Designing a minibinder against a Pseudomonas DUF2383 protein

A tyrosine sits in the middle of the binding site on this target, a DUF2383 domain-containing protein from Pseudomonas. Its ring offers a surface for packing and its hydroxyl a partner for hydrogen bonds. Around it lie leucines, alanines and arginines, mostly in helix. The binder is a 75-residue miniprotein that meets the site with two helices.

Target sequence: MNDKTHTLNELIEITRDGERFYRHALGEVKSPELRQVFEEMAQVKNAVIQALAVKVAAGDEHPAQGGTLSGRLREAYADARAGLASDKDATYIVQLEATEDRILAAYEDALKEADADVQALLGIELPKIRACHARMSALKKSLA

Starting binder: GKSLAELERELAELLRRHERQSDKFDRLIENFEENPDAPPEERARAAEKALRYTRAALAMGREKARLEAQIAAAQ

Modelled complex:
């Protein structure tokens, strides 16, 4: 597996962590408006994953099919945090915003060492990731 | 039974214990992520420890619910 494929598959995996966490949290939160936001976020993550996967497959390599183990562990512990919280919905917002921080950092790190080919792809996809991060950051800020 | 003041003290202590454990969980996961090349058995032990923290935290949630019910009944 070449460096480009390794980088893209790491991004697929962490982005998939986000998609799965949004879909899990969608089933846990009470606010219908929040369910709508989480579904939209999961859909954006899925679309970005598909774009990255197409690029990996175009290089005759296998796109990552899963997320990370640490992402699954963080997701499970988020339910435990929600169980102690007075505001369950707020807890998921905070944890998903933290997840968006980690995702954005991974994309920005990948861009630092990207060749021109990956830079062009991330030029299309990174604005979507930044928008997701900004939206969740605003939601977290609105909890104050 | 326990007084309202005693129940409220127990709840505050429970919340502090949970916060400390959550900090330990976060550090454990960060270390796990920083060491992707660690031997598979070491990674498995870290994941098992993370699951133990999760089970303990869920139990604290159930204890919180019991204390809150007792506090409500004492008011």
């Amino acid at each position: 597996m070449n460096d480009k494929t390794h980088t893209l598959n790491e991004l697929i995996e962490i982005t998939r962590d986000g998609e799965r966490f949004y879909r899990h949290a969608l089933g846990e939160v009470k606010s219908p408006e929040l369910r709508q936001v989480f579904e939209e976020m999961a859909q954006v993550k899925n679309a970005v994953i598909q774009a990255l996967a197409v690029k990996v497959a175009a290089g005759d390599e296998h796109p990552a099919q899963g997320g990370t183990l640490s992402g699954r562990l963080r997701e499970a512990y988020a339910d435990a945090r929600a169980g102690l919280a007075s505001d369950k919905d707020a807890t998921y917002i905070v944890q998903l915003e933290a997840t968006e921080d980690r995702i954005l950092a991974a994309y920005e790190d990948a861009l630092k060492e990207a060749d021109a080919d990956v830079q062009a792809l991330l030029g299309i996809e990174l604005p979507k990731i930044r928008a997701c991060h900004a939206r969740m950051s605003a939601l977290k800020k609105s909890l104050a | 039974g326990k007084s309202l003041a005693e129940l409220e003290r127990e709840l505050a202590e429970l919340l502090r214990r949970h916060e400390r454990q959550s900090d330990k969980f976060d550090r454990l996961i960060e270390n796990f992520e920083e060491n992707p090349d660690a031997p598979p058995e070491e990674r498995a032990r870290a994941a098992e420890k993370a699951l133990r923290y999760t089970r303990a935290a869920l139990a604290m949630g159930r204890e919180k619910a019991r204390l809150e019910a007792q506090i409500a009944a004492a008011q």

All structures and binding outcomes here are computational estimates, and none has been measured.

The tyrosine is target Tyr77. From the binder's first helix, Gln21 and Ser22 hydrogen bond to it and Phe25 packs against it, while Thr54 and Ala57 reach it from the second. Toward one end of the site, binder Ile29, Phe32 and Glu33 cover target Leu69, Ser70, Leu73 and Arg74. Toward the other, binder His18, Asp26, Met60 and Lys64 meet target Arg81 and Leu84. Every substitution is in the binder, and each mutant is compared with the working design, the best so far.

The mutant p.Glu30Pro + p.Thr54Asn + p.Met60Leu is far less likely to bind, by the model, and is dropped. No reliable complex is predicted, so its contacts cannot be read. Proline may disrupt the first helix, and asparagine lacks the methyl group Thr54 can offer target Ala76 and Tyr77, but neither effect is isolated.

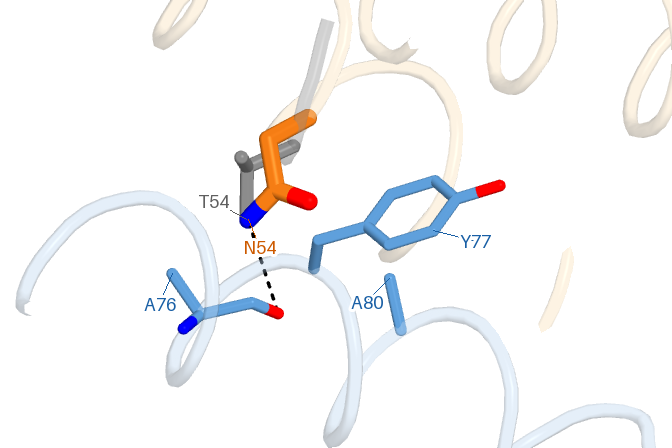
The p.Thr54Asn substitution beside target Ala76, Tyr77 and Ala80, with the old side chain gray, the new one orange and target residues blue. Each close-up shows one of several predicted models, with close polar atoms joined by dashes; only those that persist from model to model count as bonds in the text.

With p.Ile29Met, predicted binding is improved, and the mutant becomes the working design. Isoleucine packs against target Leu73 and Arg74; methionine keeps these and also reaches Ser70. Its longer, unbranched chain probably follows this surface better, even though binder Phe25 loses contact with Leu73.

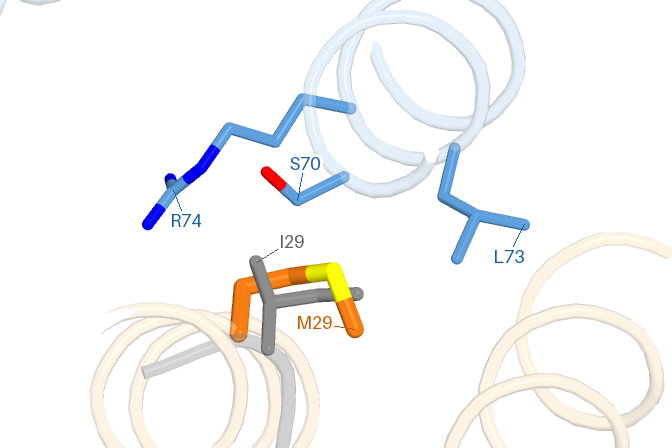
The p.Ile29Met substitution with target Ser70, Leu73 and Arg74.

The pair p.Tyr53Leu + p.Leu58Phe ranks higher and is carried forward. Position 53 only grazes target Tyr77 with either side chain. At 58, the ring extends leucine's contact with target Ala80 to Asp79. Binder Phe25 also regains Leu73, and Lys64 hydrogen bonds to the backbone of target Leu84. Broader coverage by the ring is a plausible cause, though the substitutions are not tested apart.

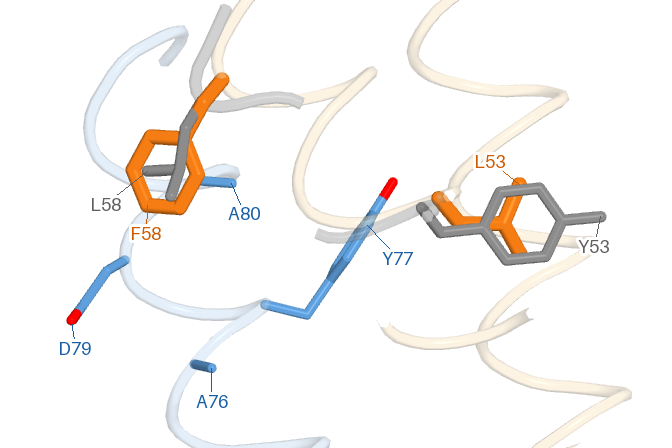
The p.Leu58Phe and p.Tyr53Leu substitutions with target Ala76, Tyr77, Asp79 and Ala80.

Predicted binding is essentially unchanged by p.Ala47Val, so alanine stays. Valine packs against target Leu69 and Leu73, which alanine only brushes. An added hydrophobic contact does not necessarily bring a predicted gain.

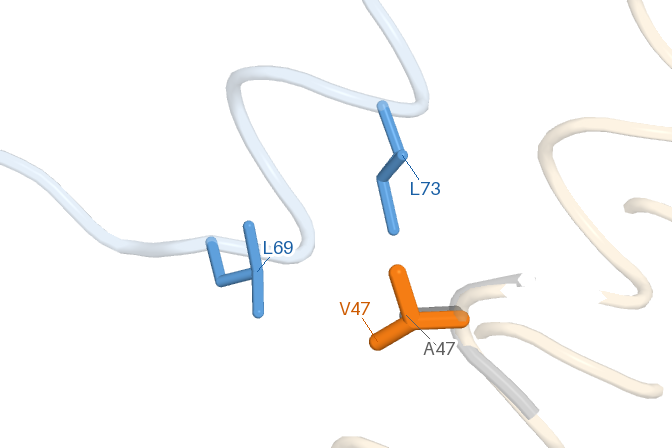
The p.Ala47Val substitution with target Leu69 and Leu73.

The substitution p.His18Met is strongly disfavored by the calculation and is discarded. Histidine lies against target Arg81 and Leu84, whereas methionine finds no stable contact. Binder Ser22 and Phe25 also lose packing, on Tyr77 and Leu73 respectively. A flat ring seems to seat this end of the helix in a way the flexible chain does not.

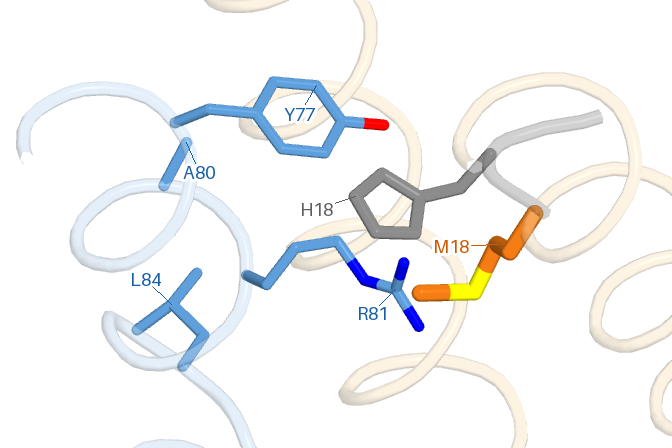
The p.His18Met substitution with target Tyr77, Ala80, Arg81 and Leu84.

Combining p.Met29Ile + p.Glu33Lys is expected to reduce affinity sharply, and neither is kept. Isoleucine gives up the reach to target Ser70. Glu33 hydrogen bonds to that serine and forms a salt bridge with Arg74, while lysine makes neither interaction and brings a positive charge near the arginine. Charge reversal probably adds to the cost of undoing the methionine.

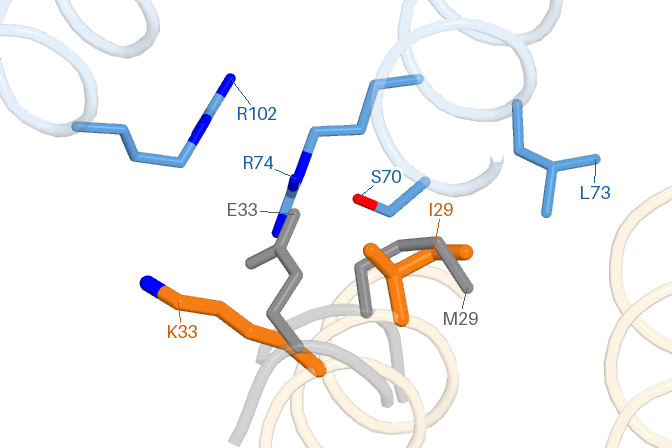
The p.Met29Ile and p.Glu33Lys substitutions with target Ser70, Leu73, Arg74 and Arg102.

The mutant p.Glu33Gly + p.Ala57Phe + p.Lys64Arg ranks far lower and is set aside. The model cannot place it with confidence. Glycine removes the carboxylate that serves target Ser70 and Arg74, phenylalanine may crowd Tyr77, and arginine alters the side chain lying on Leu84. Any of these could contribute.

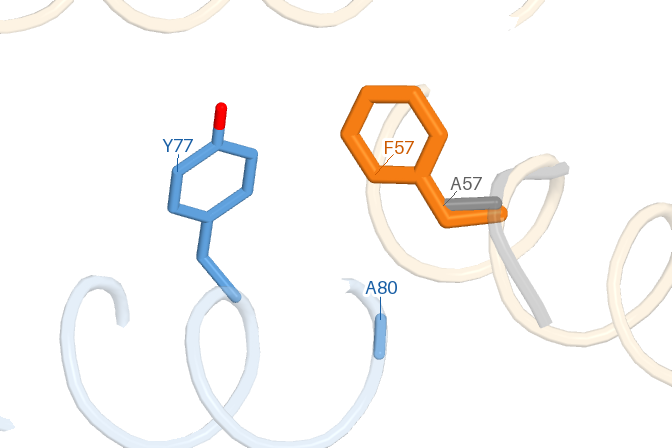
The p.Ala57Phe substitution with target Tyr77 and Ala80.

For p.Phe25Gln + p.Phe32Ala, predicted binding is greatly reduced, and both rings stay. Phe25 spans target Leu73, Arg74 and Tyr77, and Phe32 covers Leu69 and Ser70. Glutamine retains only a backbone hydrogen bond to Tyr77, and alanine has no lasting contact. The binder shifts, with Asp26 bonding to target Tyr77 and Gln95 while Gln21 and Ser22 let go of the tyrosine. The new polar contacts apparently cannot replace the lost packing.

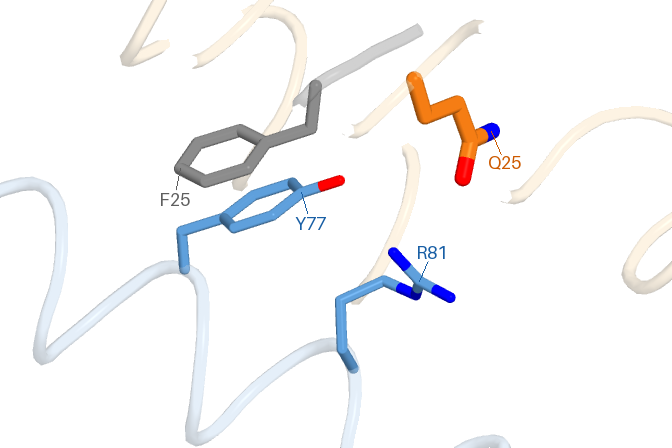
The p.Phe25Gln substitution with target Tyr77 and Arg81, the old binder laid onto the new pose.

The calculation heavily disfavors p.Ser22Trp + p.Leu53Val + p.Thr54Phe, and the working design stands. No dependable pose emerges. Ser22 and Thr54 are small residues flanking target Tyr77, so large rings at both positions may leave it no room.

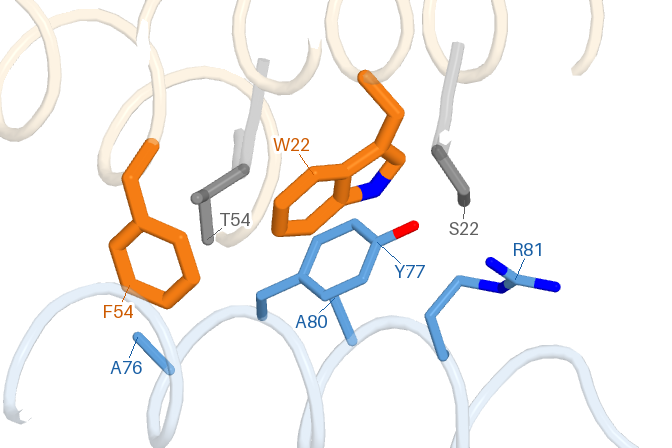
The p.Thr54Phe and p.Ser22Trp substitutions with target Ala76, Tyr77, Ala80 and Arg81.

The mutant p.His18Tyr + p.Ala47Tyr + p.Thr54Phe is much less likely to bind, by the model, and is not retained. Tyr18 keeps histidine's partners, Tyr47 packs on target Leu69 and Leu73, and Phe54 adds Ala80 to threonine's contacts. However, binder Gln21 and Ser22 lose their hydrogen bonds to target Tyr77, with Ser22 turning to Arg81. The added bulk may disturb the fit around the central tyrosine.

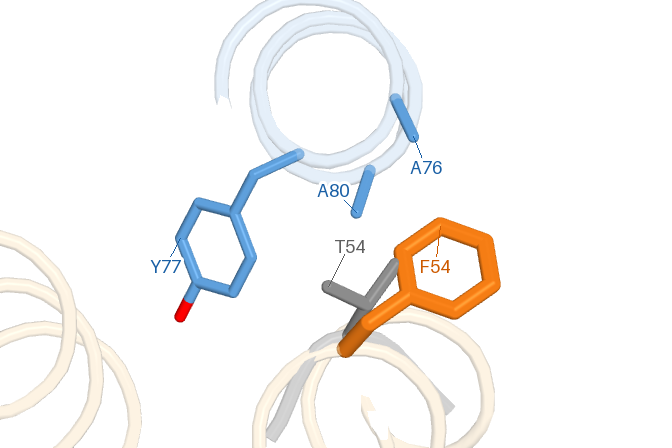
The p.Thr54Phe substitution with target Ala76, Tyr77 and Ala80.

With p.Ala57Phe + p.Gly61Ser, predicted binding falls steeply, and the pair is dropped. There is no trustworthy complex to inspect. In the working design Ala57 packs on target Tyr77 and Gly61 skims Leu84, so enlarging them may hold the second helix away from the target.

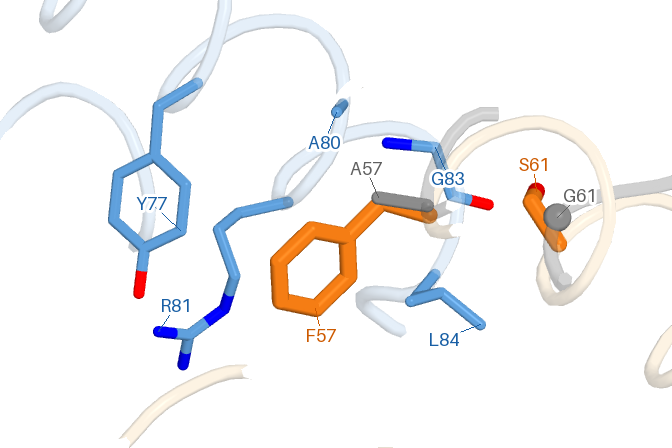
The p.Ala57Phe and p.Gly61Ser substitutions with target Tyr77, Ala80, Arg81, Gly83 and Leu84.

On its own, p.Phe25Met ranks lower, so phenylalanine remains. Methionine still packs against target Leu73 and Tyr77 but loses Arg74. Hydrophobicity alone seems insufficient here, since the broad ring covers more of the site.

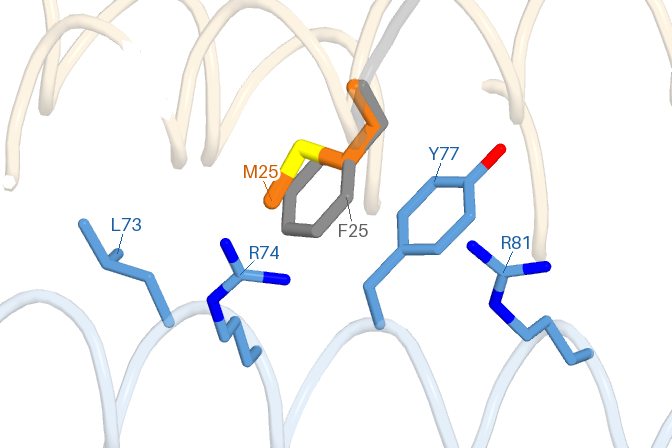
The p.Phe25Met substitution with target Leu73, Arg74, Tyr77 and Arg81.

The set p.Ser22Ala + p.Glu30Asp + p.Leu51Lys is expected to enhance affinity and becomes the working design. Alanine gives up serine's hydrogen bond to target Tyr77, and binder Lys64 loses its bond to the Leu84 backbone. Asp30, however, forms a salt bridge with target Arg74, which glutamate hardly reaches. Lys51 packs on Leu73 as leucine does, presumably through its hydrocarbon stem. The salt bridge is an attractive explanation, but credit belongs to the set.

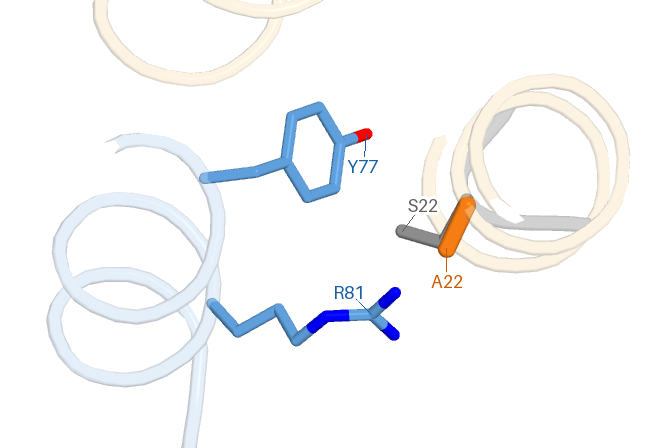
The p.Ser22Ala substitution with target Tyr77 and Arg81.

Predicted binding is reduced for p.Asp26Val + p.Glu33Asp + p.Phe58Tyr, which is left behind. Valine removes the salt bridge to target Arg81. Asp33 keeps the polar bonds to Ser70 and Arg74 but no longer packs on the serine, and Tyr58 keeps phenylalanine's partners. The missing salt bridge and thinner packing may share the cost.

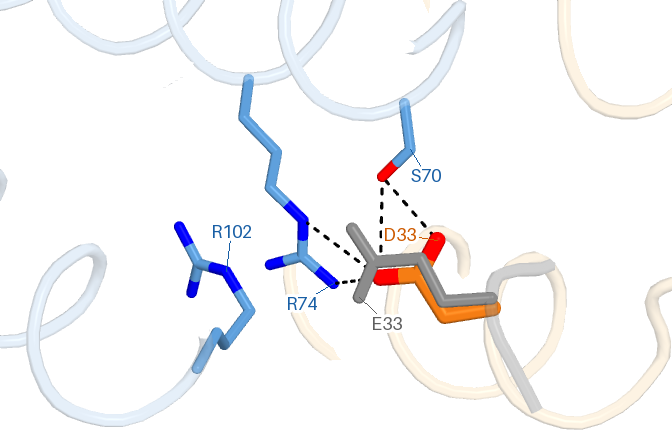
The p.Glu33Asp substitution with target Ser70, Arg74 and Arg102.

The substitution p.Phe32Tyr ranks about level with the working design and is not adopted. Tyrosine stays on target Ser70 but leaves Leu69, and binder Ala50 loses Leu73. This edge of the interface appears to tolerate some rearrangement.

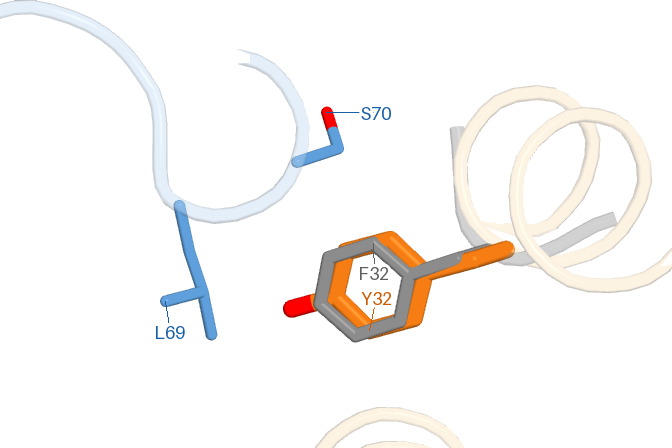
The p.Phe32Tyr substitution with target Leu69 and Ser70.

The mutant p.Ala22Gln + p.Asp30Glu + p.Lys64Glu ranks far lower and is discarded. Gln22 packs on target Tyr77, but neighboring Gln21 loses its hydrogen bond there. Glu30 lacks aspartate's salt bridge to Arg74, while Glu64 still lies on Leu84. Binder His18 and Phe25 also lose contact with Arg81 and Leu73 respectively, which suggests a poorer fit along the first helix.

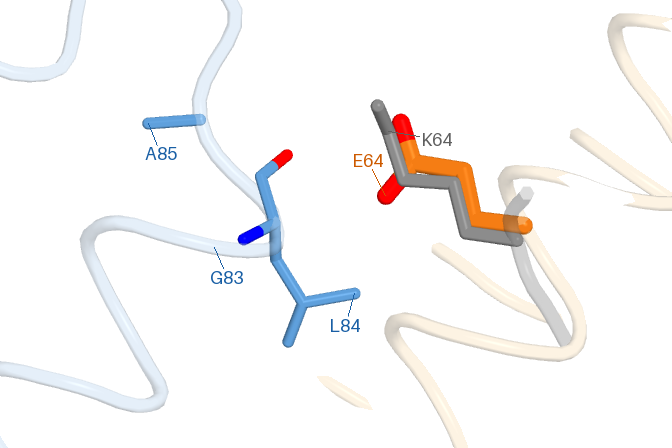
The p.Lys64Glu substitution with target Gly83, Leu84 and Ala85.

A large loss of affinity is expected from p.Glu33Tyr + p.Ala57Ile + p.Lys64Ala, and none is kept. The predicted pose is too uncertain to interpret. The changes remove the acid facing target Arg74, add bulk beside Tyr77 and shorten the side chain on Leu84, so no single cause can be assigned.

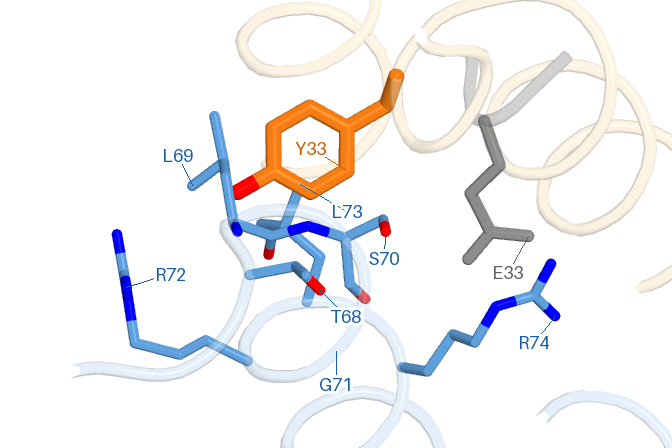
The p.Glu33Tyr substitution with target residues Thr68 through Arg74, the mutant laid onto the earlier design's pose.

With p.Glu68Asp, predicted binding barely moves, and the binder keeps its glutamate. Neither side chain makes sustained contact with the target, which fits the neutral result.

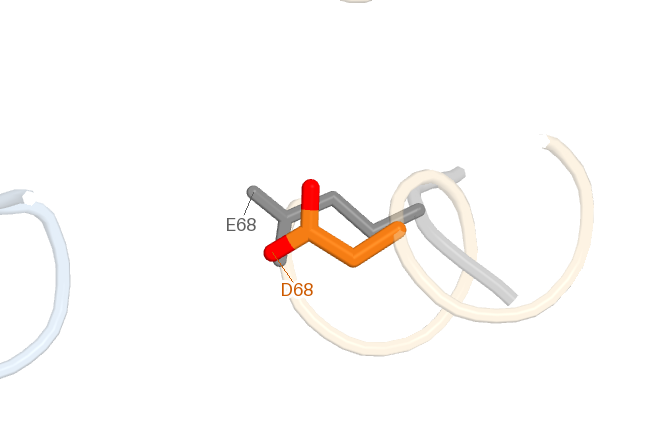
The binder's p.Glu68Asp substitution, with no target residue close enough to draw.

The pair p.Phe25Tyr + p.Asp26Trp is disfavored by the calculation and is not carried forward. Tyr25 hydrogen bonds to the backbone of target Leu73 but loses phenylalanine's packing on Leu73 and Arg74. Trp26 trades the Arg81 salt bridge for packing on Arg74, Tyr77, Arg81 and Gln95. Binder His18 and Glu19 gain polar contacts with Arg81, yet Gln21 and Ala57 lose Tyr77. The new surface seems not to repay that disturbance.

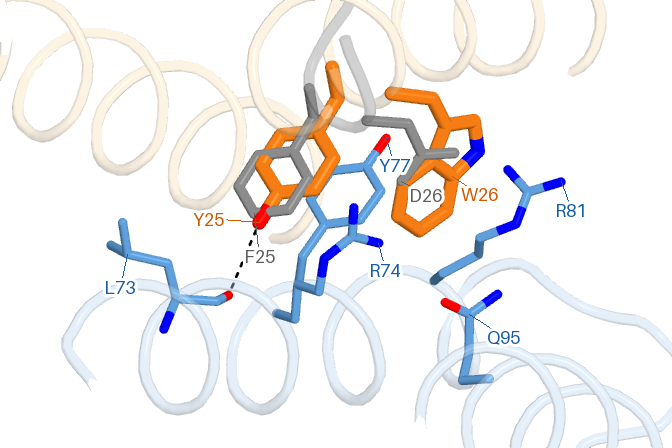
The p.Phe25Tyr and p.Asp26Trp substitutions with target Leu73, Arg74, Tyr77, Arg81 and Gln95.

The best design overall carries p.Ser22Ala + p.Ile29Met + p.Glu30Asp + p.Leu51Lys + p.Tyr53Leu + p.Leu58Phe. It ranks far higher than the starting binder, and its interface is predicted with confidence.

Final binder: GKSLAELERELAELLRRHERQADKFDRLMDNFEENPDAPPEERARAAEKAKRLTRAAFAMGREKARLEAQIAAAQ

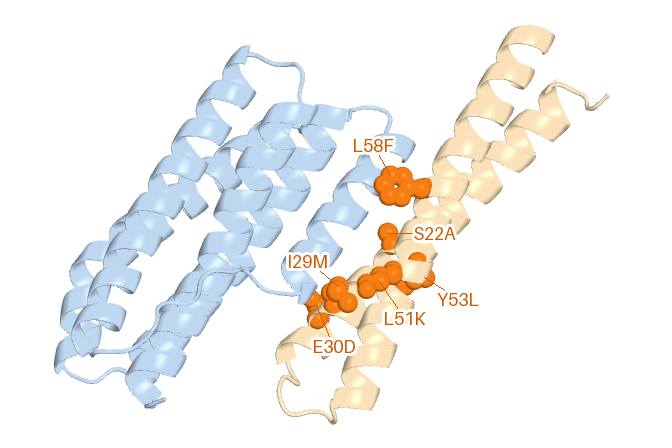
The whole final complex, with the target pale blue, the binder pale orange and side chains that differ from the start as orange spheres.

The predictions favor a binder that fits closely around target Tyr77 and covers the surface on either side. Single substitutions give the clearest guidance: histidine over methionine at binder position 18, against target Arg81 and Leu84; phenylalanine over methionine at 25, across Leu73, Arg74 and Tyr77; and methionine over isoleucine at 29, reaching Ser70. Either phenylalanine or tyrosine serves at 32.

With less certainty, because the evidence comes from combined substitutions, they favor acids facing the target's arginines: Asp26 for Arg81, and Asp30 and Glu33 for Arg74. They also favor Phe58 over target Asp79 and Ala80, and small residues at binder positions 22, 54 and 57, with Gln21 keeping its hydrogen bond to Tyr77. The changes to avoid, by these predictions, are added bulk around that tyrosine, loss or reversal of the acidic charges, and new contacts gained at the expense of the central fit.